Substitution analysis of a nanobody designed against a clostridial S4 domain protein

The target was an RNA-binding S4 domain-containing protein from Clostridia.

Target sequence: MKENETLKRRVLDLANRCYQQNIYTFSGFLNAAEVSDVYSMERELDFIPWKLFGGTEGCERQMLRFGSEETLGYEEEFPISCVVIRPSAPKFAEDLSHRDFLGALMNLGIERDVLGDIIVRDSVGYVFCEDAMAAYLADNITQVRHTVMTTEVTKECPGQAAPQFLEEEFVVSSNRCDAIIAKAYKLSRTRSTELFHAGKIFVNGRQYDRNSGILKSGDIVSVRGFGKFVFRGFLQETKKGRIRVGIARYV

Starting nanobody sequence: EVQLVESGGGLVQPGGSLRLSCAASGRTDDIRNMAWFRQAPGQEREFVAGIQRSGVYTLYADSVRGRFTNSRDNSKNTLYLQMNSLRAEDTAVYYCAATFFSTFSFLPRPLAYDYWGQGTLVTVSS

A model of the two together, with the target as the first chain:
């Protein structure tokens, strides 16, 4: 609560500058917990258009934009680029992980908040970053571990860099988080509740202990040992008083 | 809540060198971006150089690239501008600016900055 008072003040400063100066304002990249904190402020931000975006749909790390074409009379896109980092000789490439790419990037001495999500597919790294950093990253990432790399900067997210989802709907007897997780992973309610007590449930990047809590649309739920999904919402109440819910499972 | 104080301005001959400092005080731990702007009489405020908190990336106006070096010492909350090969057109009041939370990609935009110093005069005259 007290750490997020600094974030709330900074968010309001950006919102007010947008409002008073008639310009778009943007943050750097926010982590999942900071993104959640911004959503908790939505009533305080009701006076101004805003959007969170990380470079493609489903990104956890996102920039905050204040402003809109309707209110300002011009459009300003998010200053996000994608740096594609691929092995020069794919036949000889190591099997590279997210940690390998992050390590190489952070070794350049940059701060994490200039980087969005890092998505790794077949030892190719897709790095979302602030536009101003893209050329620097592309020029200075020449190797990840022992694998020699080539790089490319693009504003257009390759389809391989986008998170992939399996959309699901199912019916639960309760709107509680433990009931949703139990159904999503075919667990007993008891087993689901045990995961909360074991500290295995994370919502929006923060450990979540309230098994009776109620999820909000857009919440990212991570269940360690099982998987991760985006909660789409409570879709309708059925005739028998049960609740249809939607999720998007990361695949 | 942040105060910026520039120093190091003065009179210098063309081809000479000068080093400007900007001391930040107050709630400085969250300053993300800092920049130098300058304003000659009758002109609009012009971007000179900007630097991100890490110091890894510095953006320079084309008119000063290769002649000016921007750096920051976060332990002293001080921004520096080393100006070499000075020319008459570098004559201006130099302003320090800082912002907390804003995108790093908007360094050259004066409206991206929350705090401004009072300026220090640099005169390049033969």
């Amino acid at each position: 609560m007290k750490e997020n008072e600094t974030l709330k003040r900074r968010v309001l400063d950006l919102a007010n500058r947008c409002y008073q100066q008639n310009i778009y304002t943007f943050s750097g990249f926010l982590n999942a917990a900071e993104v959640s904190d911004v959503y908790s402020m939505e009533r305080e931000l009701d006076f101004i258009p805003w959007k969170l975006f990380g470079g493609t749909e489903g990104c956890e790390r996102q920039m905050l934009r204040f402003g809109s074409e309707e209110t300002l009379g011009y459009e300003e896109e998010f200053p996000i680029s994608c740096v594609v980092i691929r092995p020069s000789a794919p036949k000889f490439a190591e099997d590279l992980s997210h940690r390998d790419f992050l390590g190489a990037l952070m070794n350049l001495g940059i701060e994490r908040d200039v980087l969005g999500d890092i998505i790794v597919r077949d030892s190719v790294g897709y790095v979302f970053c602030e536009d101003a950093m893209a050329a620097y990253l592309a020029d200075n990432i020449t190797q990840v571990r022992h694998t020699v790399m080539t790089t490319e900067v693009t504003k257009e997210c390759p389809g391989q860099a986008a998170p992939q989802f399996l959309e699901e709907e199912f019916v639960v007897s309760s709107n509680r988080c433990d009931a949703i997780i139990a159904k999503a992973y075919k667990l007993s309610r008891t087993r689901s509740t045990e995961l909360f007590h074991a500290g295995k449930i994370f919502v929006n990047g923060r450990q979540y202990d309230r098994n009776s809590g109620i999820l909000k649309s857009g919440d990212i739920v991570s269940v360690r040992g099982f998987g991760k999904f985006v909660f789409r919402g409570f879709l309708q109440e059925t005739k028998k008083g049960r609740i249809r819910v939607g999720i998007a499972r990361y695949v | 809540e942040v105060q910026l104080v520039e120093s190091g301005g003065g009179l210098v001959q063309p081809g000479g060198s000068l080093r400007l400092s900007c001391a930040a005080s107050g709630r400085t731990d969250d300053i993300r971006n800092m920049a130098w702007f300058r304003q000659a009489p009758g002109q609009e405020r012009e971007f000179v150089a900007g630097i991100q908190r890490s110091g890894v990336y510095t953006l320079y106006a084309d008119s000063v690239r290769g002649r000016f070096t921007n750096s920051r010492d976060n332990s002293k909350n001080t921004l520096y501008l080393q100006m070499n090969s000075l020319r008459a057109e570098d004559t201006a009041v130099y302003y320090c600016a800082a912002t907390f939370f804003s995108t790093f990609s908007f360094l050259p935009r004066p409206l991206a900055y929350d705090y401004w110093g009072q300026g220090t005069l640099v005169t390049v005259s033969s």

All structures, and all judgments of whether a substitution strengthened, weakened or maintained binding, were computed rather than measured.

Variant 1 introduced Phe104Leu into CDR3 of the starting nanobody, the initial parent. Phe104 lay against target Ala132 and Met133, with its backbone hydrogen-bonded to target Glu130. The substitution was predicted to impair binding severely. No reliable complex was obtained, but because leucine is also hydrophobic, the result suggested a need for the broad, flat ring.

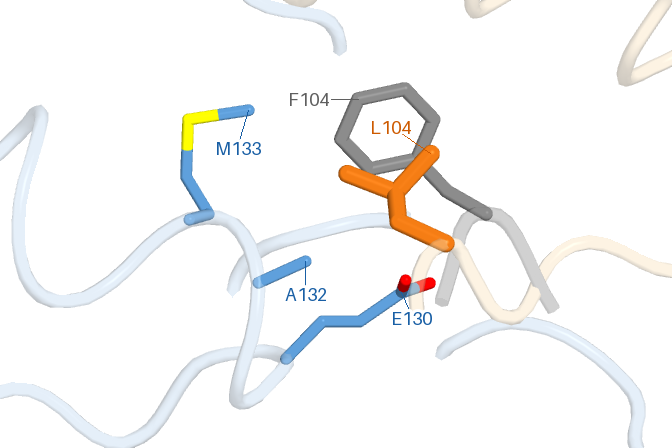
Binder Phe104Leu, with the old side chain in gray, the new one in orange and target Glu130, Ala132 and Met133 in blue. Only one of the repeated predictions is pictured each time, with dashes for its possible hydrogen bonds; the description keeps to bonds found in a majority of the models.

Variant 2 combined Tyr57Asp in CDR2 with Ser102Asp and Leu111Ile in CDR3. In the parent, Tyr57 touched target Met133, Ser102 hydrogen-bonded to target Arg17, and Leu111 rested on target Ile23. By the model, this variant was far less likely to bind. Its placement was uncertain. Burying the new carboxylates may have been costly, although no single substitution could be blamed.

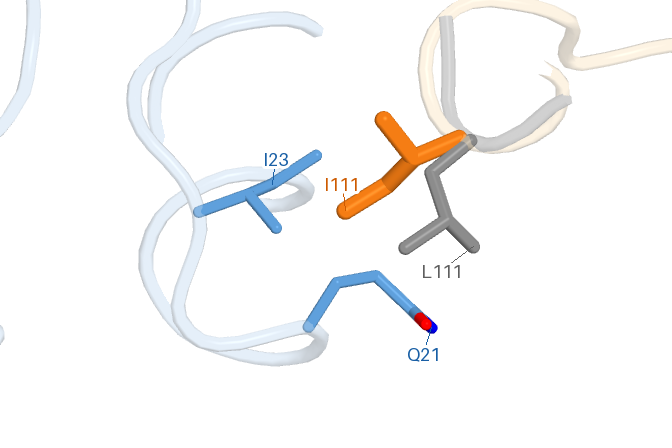
Binder Leu111Ile near target Gln21 and Ile23, with the variant superposed on the parent.

Variant 3 carried Phe104Ile, replacing the binder ring that covered target Ala132 and Met133. This was predicted to be highly damaging, and no dependable binding mode emerged. As with leucine, a branched aliphatic side chain seemed a poor stand-in for an aromatic one.

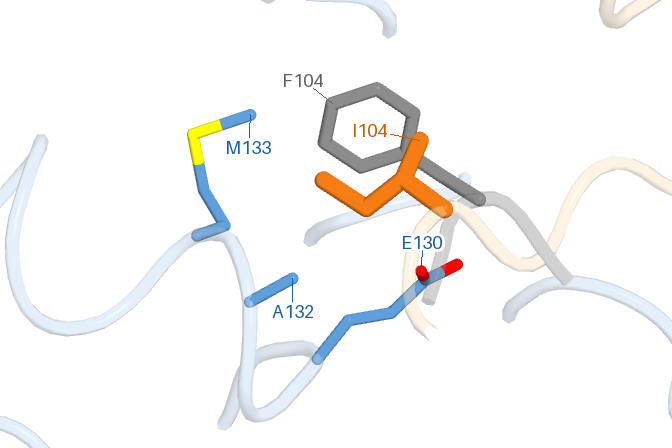
Binder Phe104Ile beside target Glu130, Ala132 and Met133.

Variant 4 made the CDR3 substitution Phe101Tyr. The parent's ring sat among target Leu7, Arg10, Val11, Leu14, Ser27 and Leu30, and its backbone paired with that of target Gly28. The added hydroxyl was predicted to be very harmful. The complex could not be modelled with confidence, but this largely nonpolar pocket probably offered a hydroxyl little room or compensation for lost water.

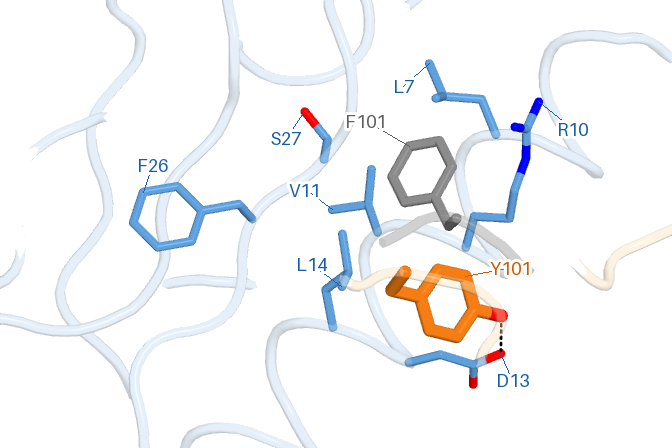
Binder Phe101Tyr among target Leu7, Arg10, Val11, Leu14 and Ser27.

Variant 5 carried Thr103Ser in CDR3. Binder Thr103 leaned on target Phe26 and hydrogen-bonded to its backbone and to target Glu130. The substitution was predicted to improve binding, and the variant became the parent. Serine kept these interactions, while binder Phe106 lost contact with target Glu76. Removing a methyl group may have eased crowding, though the contacts did not explain the gain.

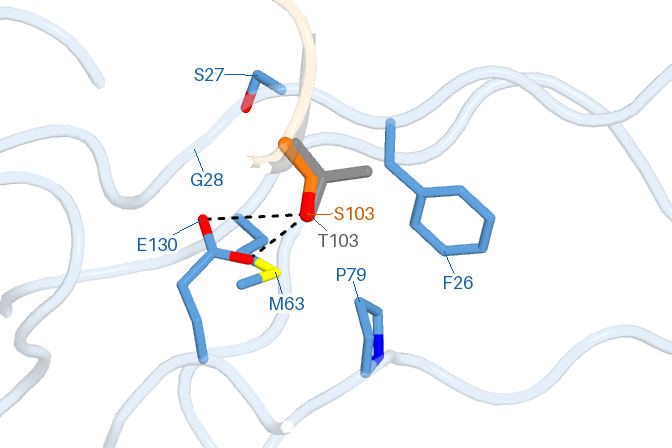
Binder Thr103Ser with target Phe26, Met63, Pro79 and Glu130.

Variant 6 altered each CDR, through Arg32Phe, Tyr57Met and Phe100Tyr. In the parent, Arg32 formed a salt bridge with target Asp113, Tyr57 touched target Met133 and Tyr136, and Phe100 lay along target Arg10. The combination was predicted to impair binding greatly and yielded no trustworthy complex. Removal of the salt bridge was one plausible cause, inseparable here from the other changes.

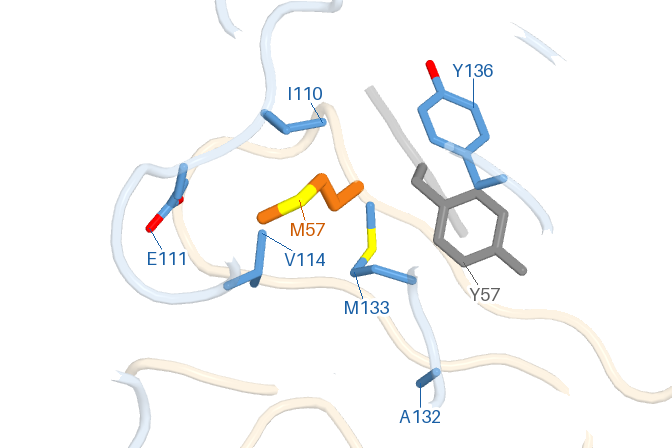
Binder Tyr57Met near target Val114, Ala132, Met133 and Tyr136.

Variant 7 introduced Ser102Arg, at the CDR3 serine that hydrogen-bonded to target Arg17. The model rated it much less likely to bind and could not position it reliably. A long, positively charged side chain may have been hard to accommodate in a confined site near a target arginine.

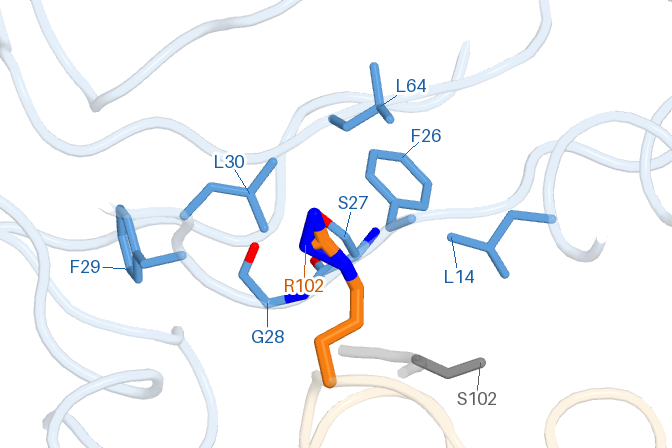
Binder Ser102Arg near target Leu14, Phe26, Ser27 and Leu30, with the variant superposed on the parent.

Variant 8 carried Phe106Arg in CDR3, where the ring had contacted target Phe26 and Pro79. The change was predicted to be advantageous and was carried forward. Binder Arg106 retained those contacts and added a salt bridge to target Glu76, so arginine probably suited the site by pairing a nonpolar stem with a charged tip. Elsewhere, binder Phe104 reached target Val114, binder Arg27 no longer lay close to the like-charged target Arg10, and binder Ser102 lost its hydrogen bond to target Arg17.

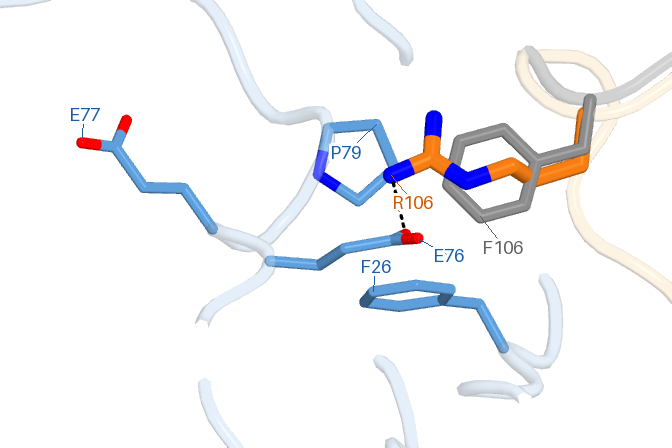
Binder Phe106Arg with target Phe26, Glu76, Glu77 and Pro79.

Variant 9 introduced Asp30Tyr in CDR1, replacing a salt-bridge partner of target Arg10. This was predicted to be harmful. The tyrosine touched target Thr6 instead, which apparently did not make up for the lost charge pair.

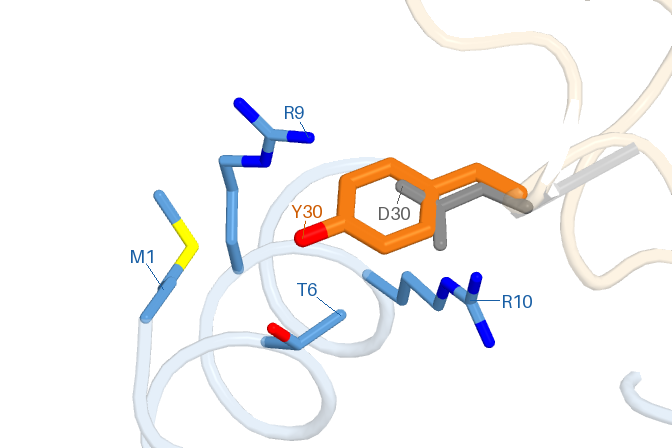
Binder Asp30Tyr near target Thr6, Arg9 and Arg10.

Variant 10 carried Gln52Ile in CDR2, where glutamine hydrogen-bonded to the backbone of target Glu111. Binding was predicted to be severely impaired. Isoleucine met target Met133 but could not supply the hydrogen bond, and binder Phe104 lost contact with target Val114. The polar link seemed to matter more than added hydrophobic surface.

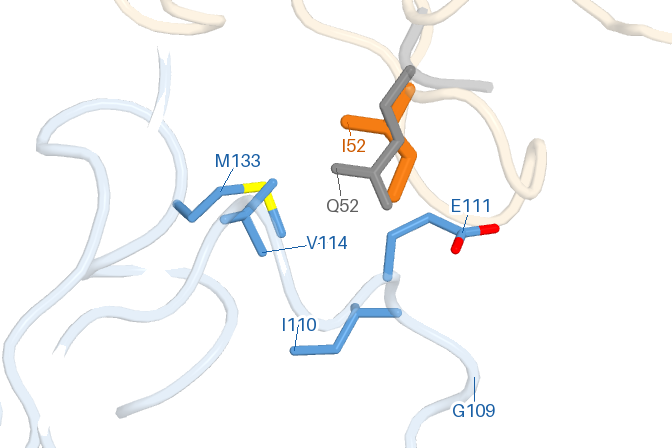
Binder Gln52Ile with target Glu111, Val114 and Met133.

Variant 11, Asp30Glu, lengthened the binder residue paired with target Arg10. The substitution was predicted to be tolerated, with no clear gain, and the parent was retained. Glutamate preserved the salt bridge, suggesting that charge mattered more here than length.

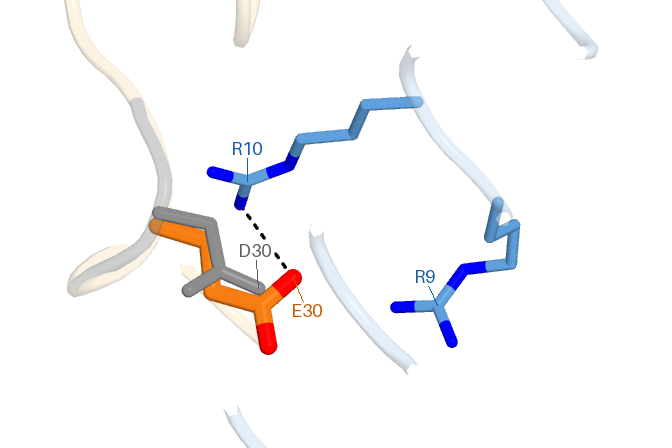
Binder Asp30Glu beside target Arg9 and Arg10.

Variant 12 combined Asp30Glu, Tyr57Val and Leu111Asn. In the parent, Asp30 paired with target Arg10, Tyr57 lay on target Met133 and Tyr136, and Leu111 touched target Gln21 and Ile23 while its backbone hydrogen-bonded to target Arg17. Together the substitutions were predicted to be helpful, and all three passed into the new parent. Those interactions persisted except the one with target Gln21, while binder Arg27 again approached target Arg10. Since Asp30Glu alone had been neutral, the benefit probably involved binder position 57, 111 or both, but the contacts gave no clear reason.

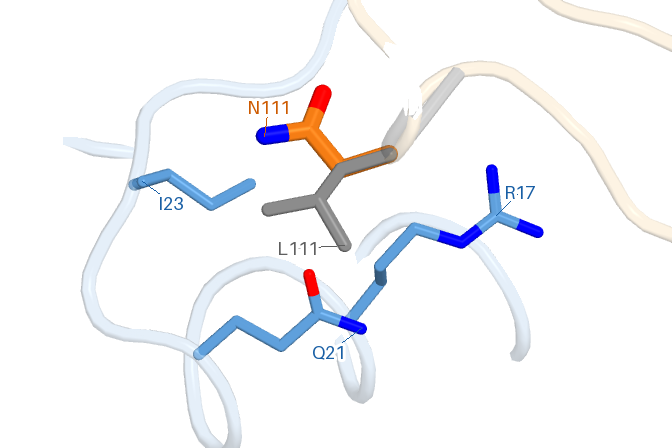
Binder Leu111Asn with target Arg17, Gln21 and Ile23.

Variant 13 combined Arg32Leu, Val57Met and Phe101Val. The parent's Arg32 formed a salt bridge with target Asp113, its Val57 touched target Met133 and Tyr136, and its Phe101 filled the pocket around target Leu14. This set was predicted to be strongly damaging. Leucine touched target Asp113 without pairing charges, and methionine kept the existing contacts. Binder Val101 retained its backbone hydrogen bond and still met target Arg10 and Leu14, but fell short of target Leu7, Val11, Ser27 and Leu30. An underfilled pocket and the missing salt bridge may both have contributed.

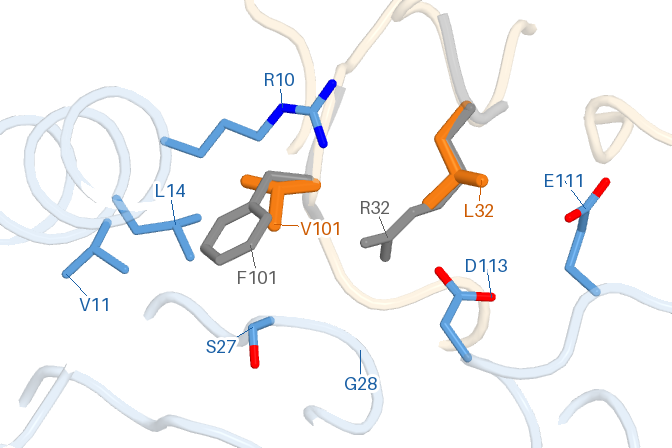
Binder Phe101Val and Arg32Leu with target Arg10, Val11, Leu14, Gly28 and Asp113.

Variant 14 carried Ser102Phe, at a binder serine that now only grazed target Leu14, Arg17, Phe26, Ser27 and Gly28. By the model, it was less likely to bind than the parent. The ring did settle against target Leu14 and Thr25, but its bulk may have strained the surrounding loop.

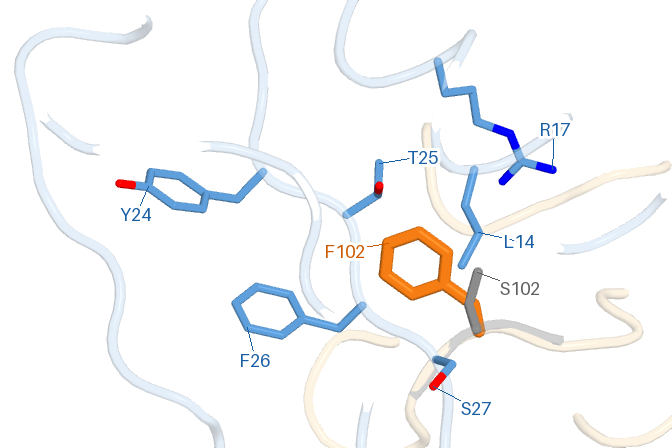
Binder Ser102Phe near target Leu14, Arg17, Thr25 and Phe26.

Variant 15 brought together Phe101Trp, Phe104Val and Ser105Met in CDR3. In the parent, Phe101 occupied its pocket and Phe104 contacted target Val114, Glu130, Ala132 and Met133. Binder Ser105 touched target Pro79 and hydrogen-bonded to target Glu130 and the backbone of target Asp131 and Ala132. The combination was predicted to be very harmful, and no credible complex resulted. An overfilled pocket, a missing ring and the loss of the serine hydroxyl were all possible causes.

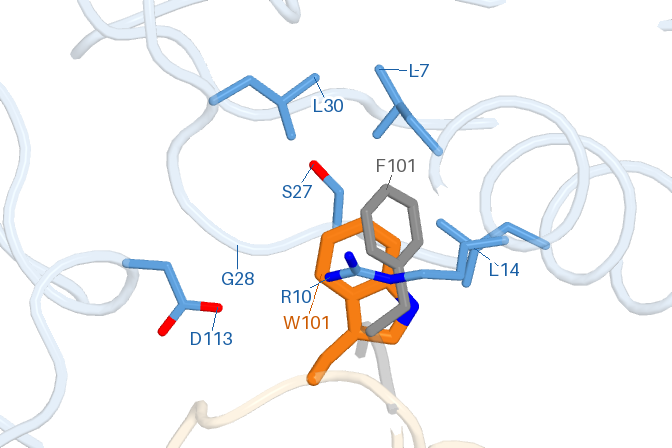
Binder Phe101Trp among target Leu7, Arg10, Leu14, Ser27 and Leu30.

Variant 16 introduced Ser102Pro, replacing the binder serine that lightly brushed target Leu14, Arg17 and the nearby loop. It was predicted to impair binding. Proline rested on target Leu14 and binder Arg27 drew away from target Arg10, but binder Ser54 lost its contact and backbone hydrogen bond with target Glu111. A stiffer CDR3 may have shifted how the nanobody sat.

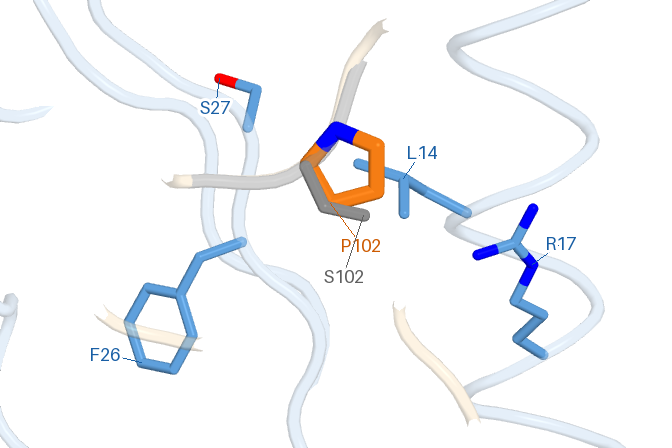
Binder Ser102Pro with target Leu14, Arg17, Phe26 and Ser27.

The best design overall was variant 12, which carried Asp30Glu, Tyr57Val, Thr103Ser, Phe106Arg and Leu111Asn. By the model, it was far more likely to bind than the starting nanobody, and its interface was predicted with confidence.

Final sequence: EVQLVESGGGLVQPGGSLRLSCAASGRTDEIRNMAWFRQAPGQEREFVAGIQRSGVVTLYADSVRGRFTNSRDNSKNTLYLQMNSLRAEDTAVYYCAATFFSSFSRLPRPNAYDYWGQGTLVTVSS

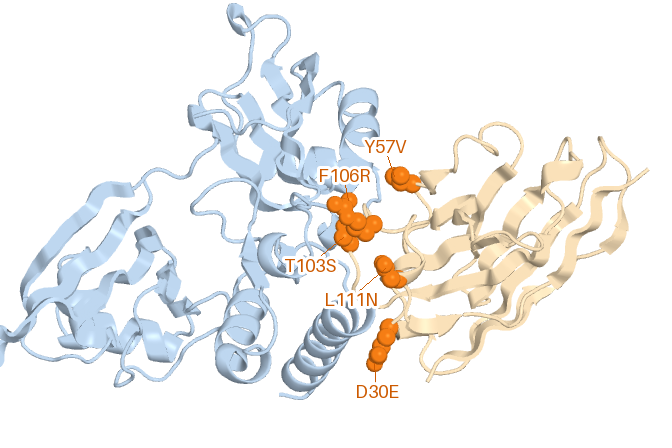
The final complex, with the target in pale blue, the binder in pale orange and side chains that differ from the start as orange spheres.

The predictions favored an interface carried by CDR3, with binder Phe101 in the pocket lined by target Leu7, Val11, Leu14 and Leu30, and binder Phe104 over target Val114, Ala132 and Met133. Around these rings they favored small polar residues: serine at binder positions 102 and 103, and probably at 105, which hydrogen-bonded to target Glu130 but was never changed alone. Farther out, they preferred complementary partners, namely binder Arg106 for target Glu76, an acidic residue at binder position 30 for target Arg10, and binder Gln52 for the backbone of target Glu111. Support for binder Arg32, Val57 and Asn111 came only from combined substitutions. The predictions argued against replacing either anchoring phenylalanine, even conservatively, placing a bulky or rigid residue at binder position 102, or trading a salt bridge or hydrogen bond for extra nonpolar contact.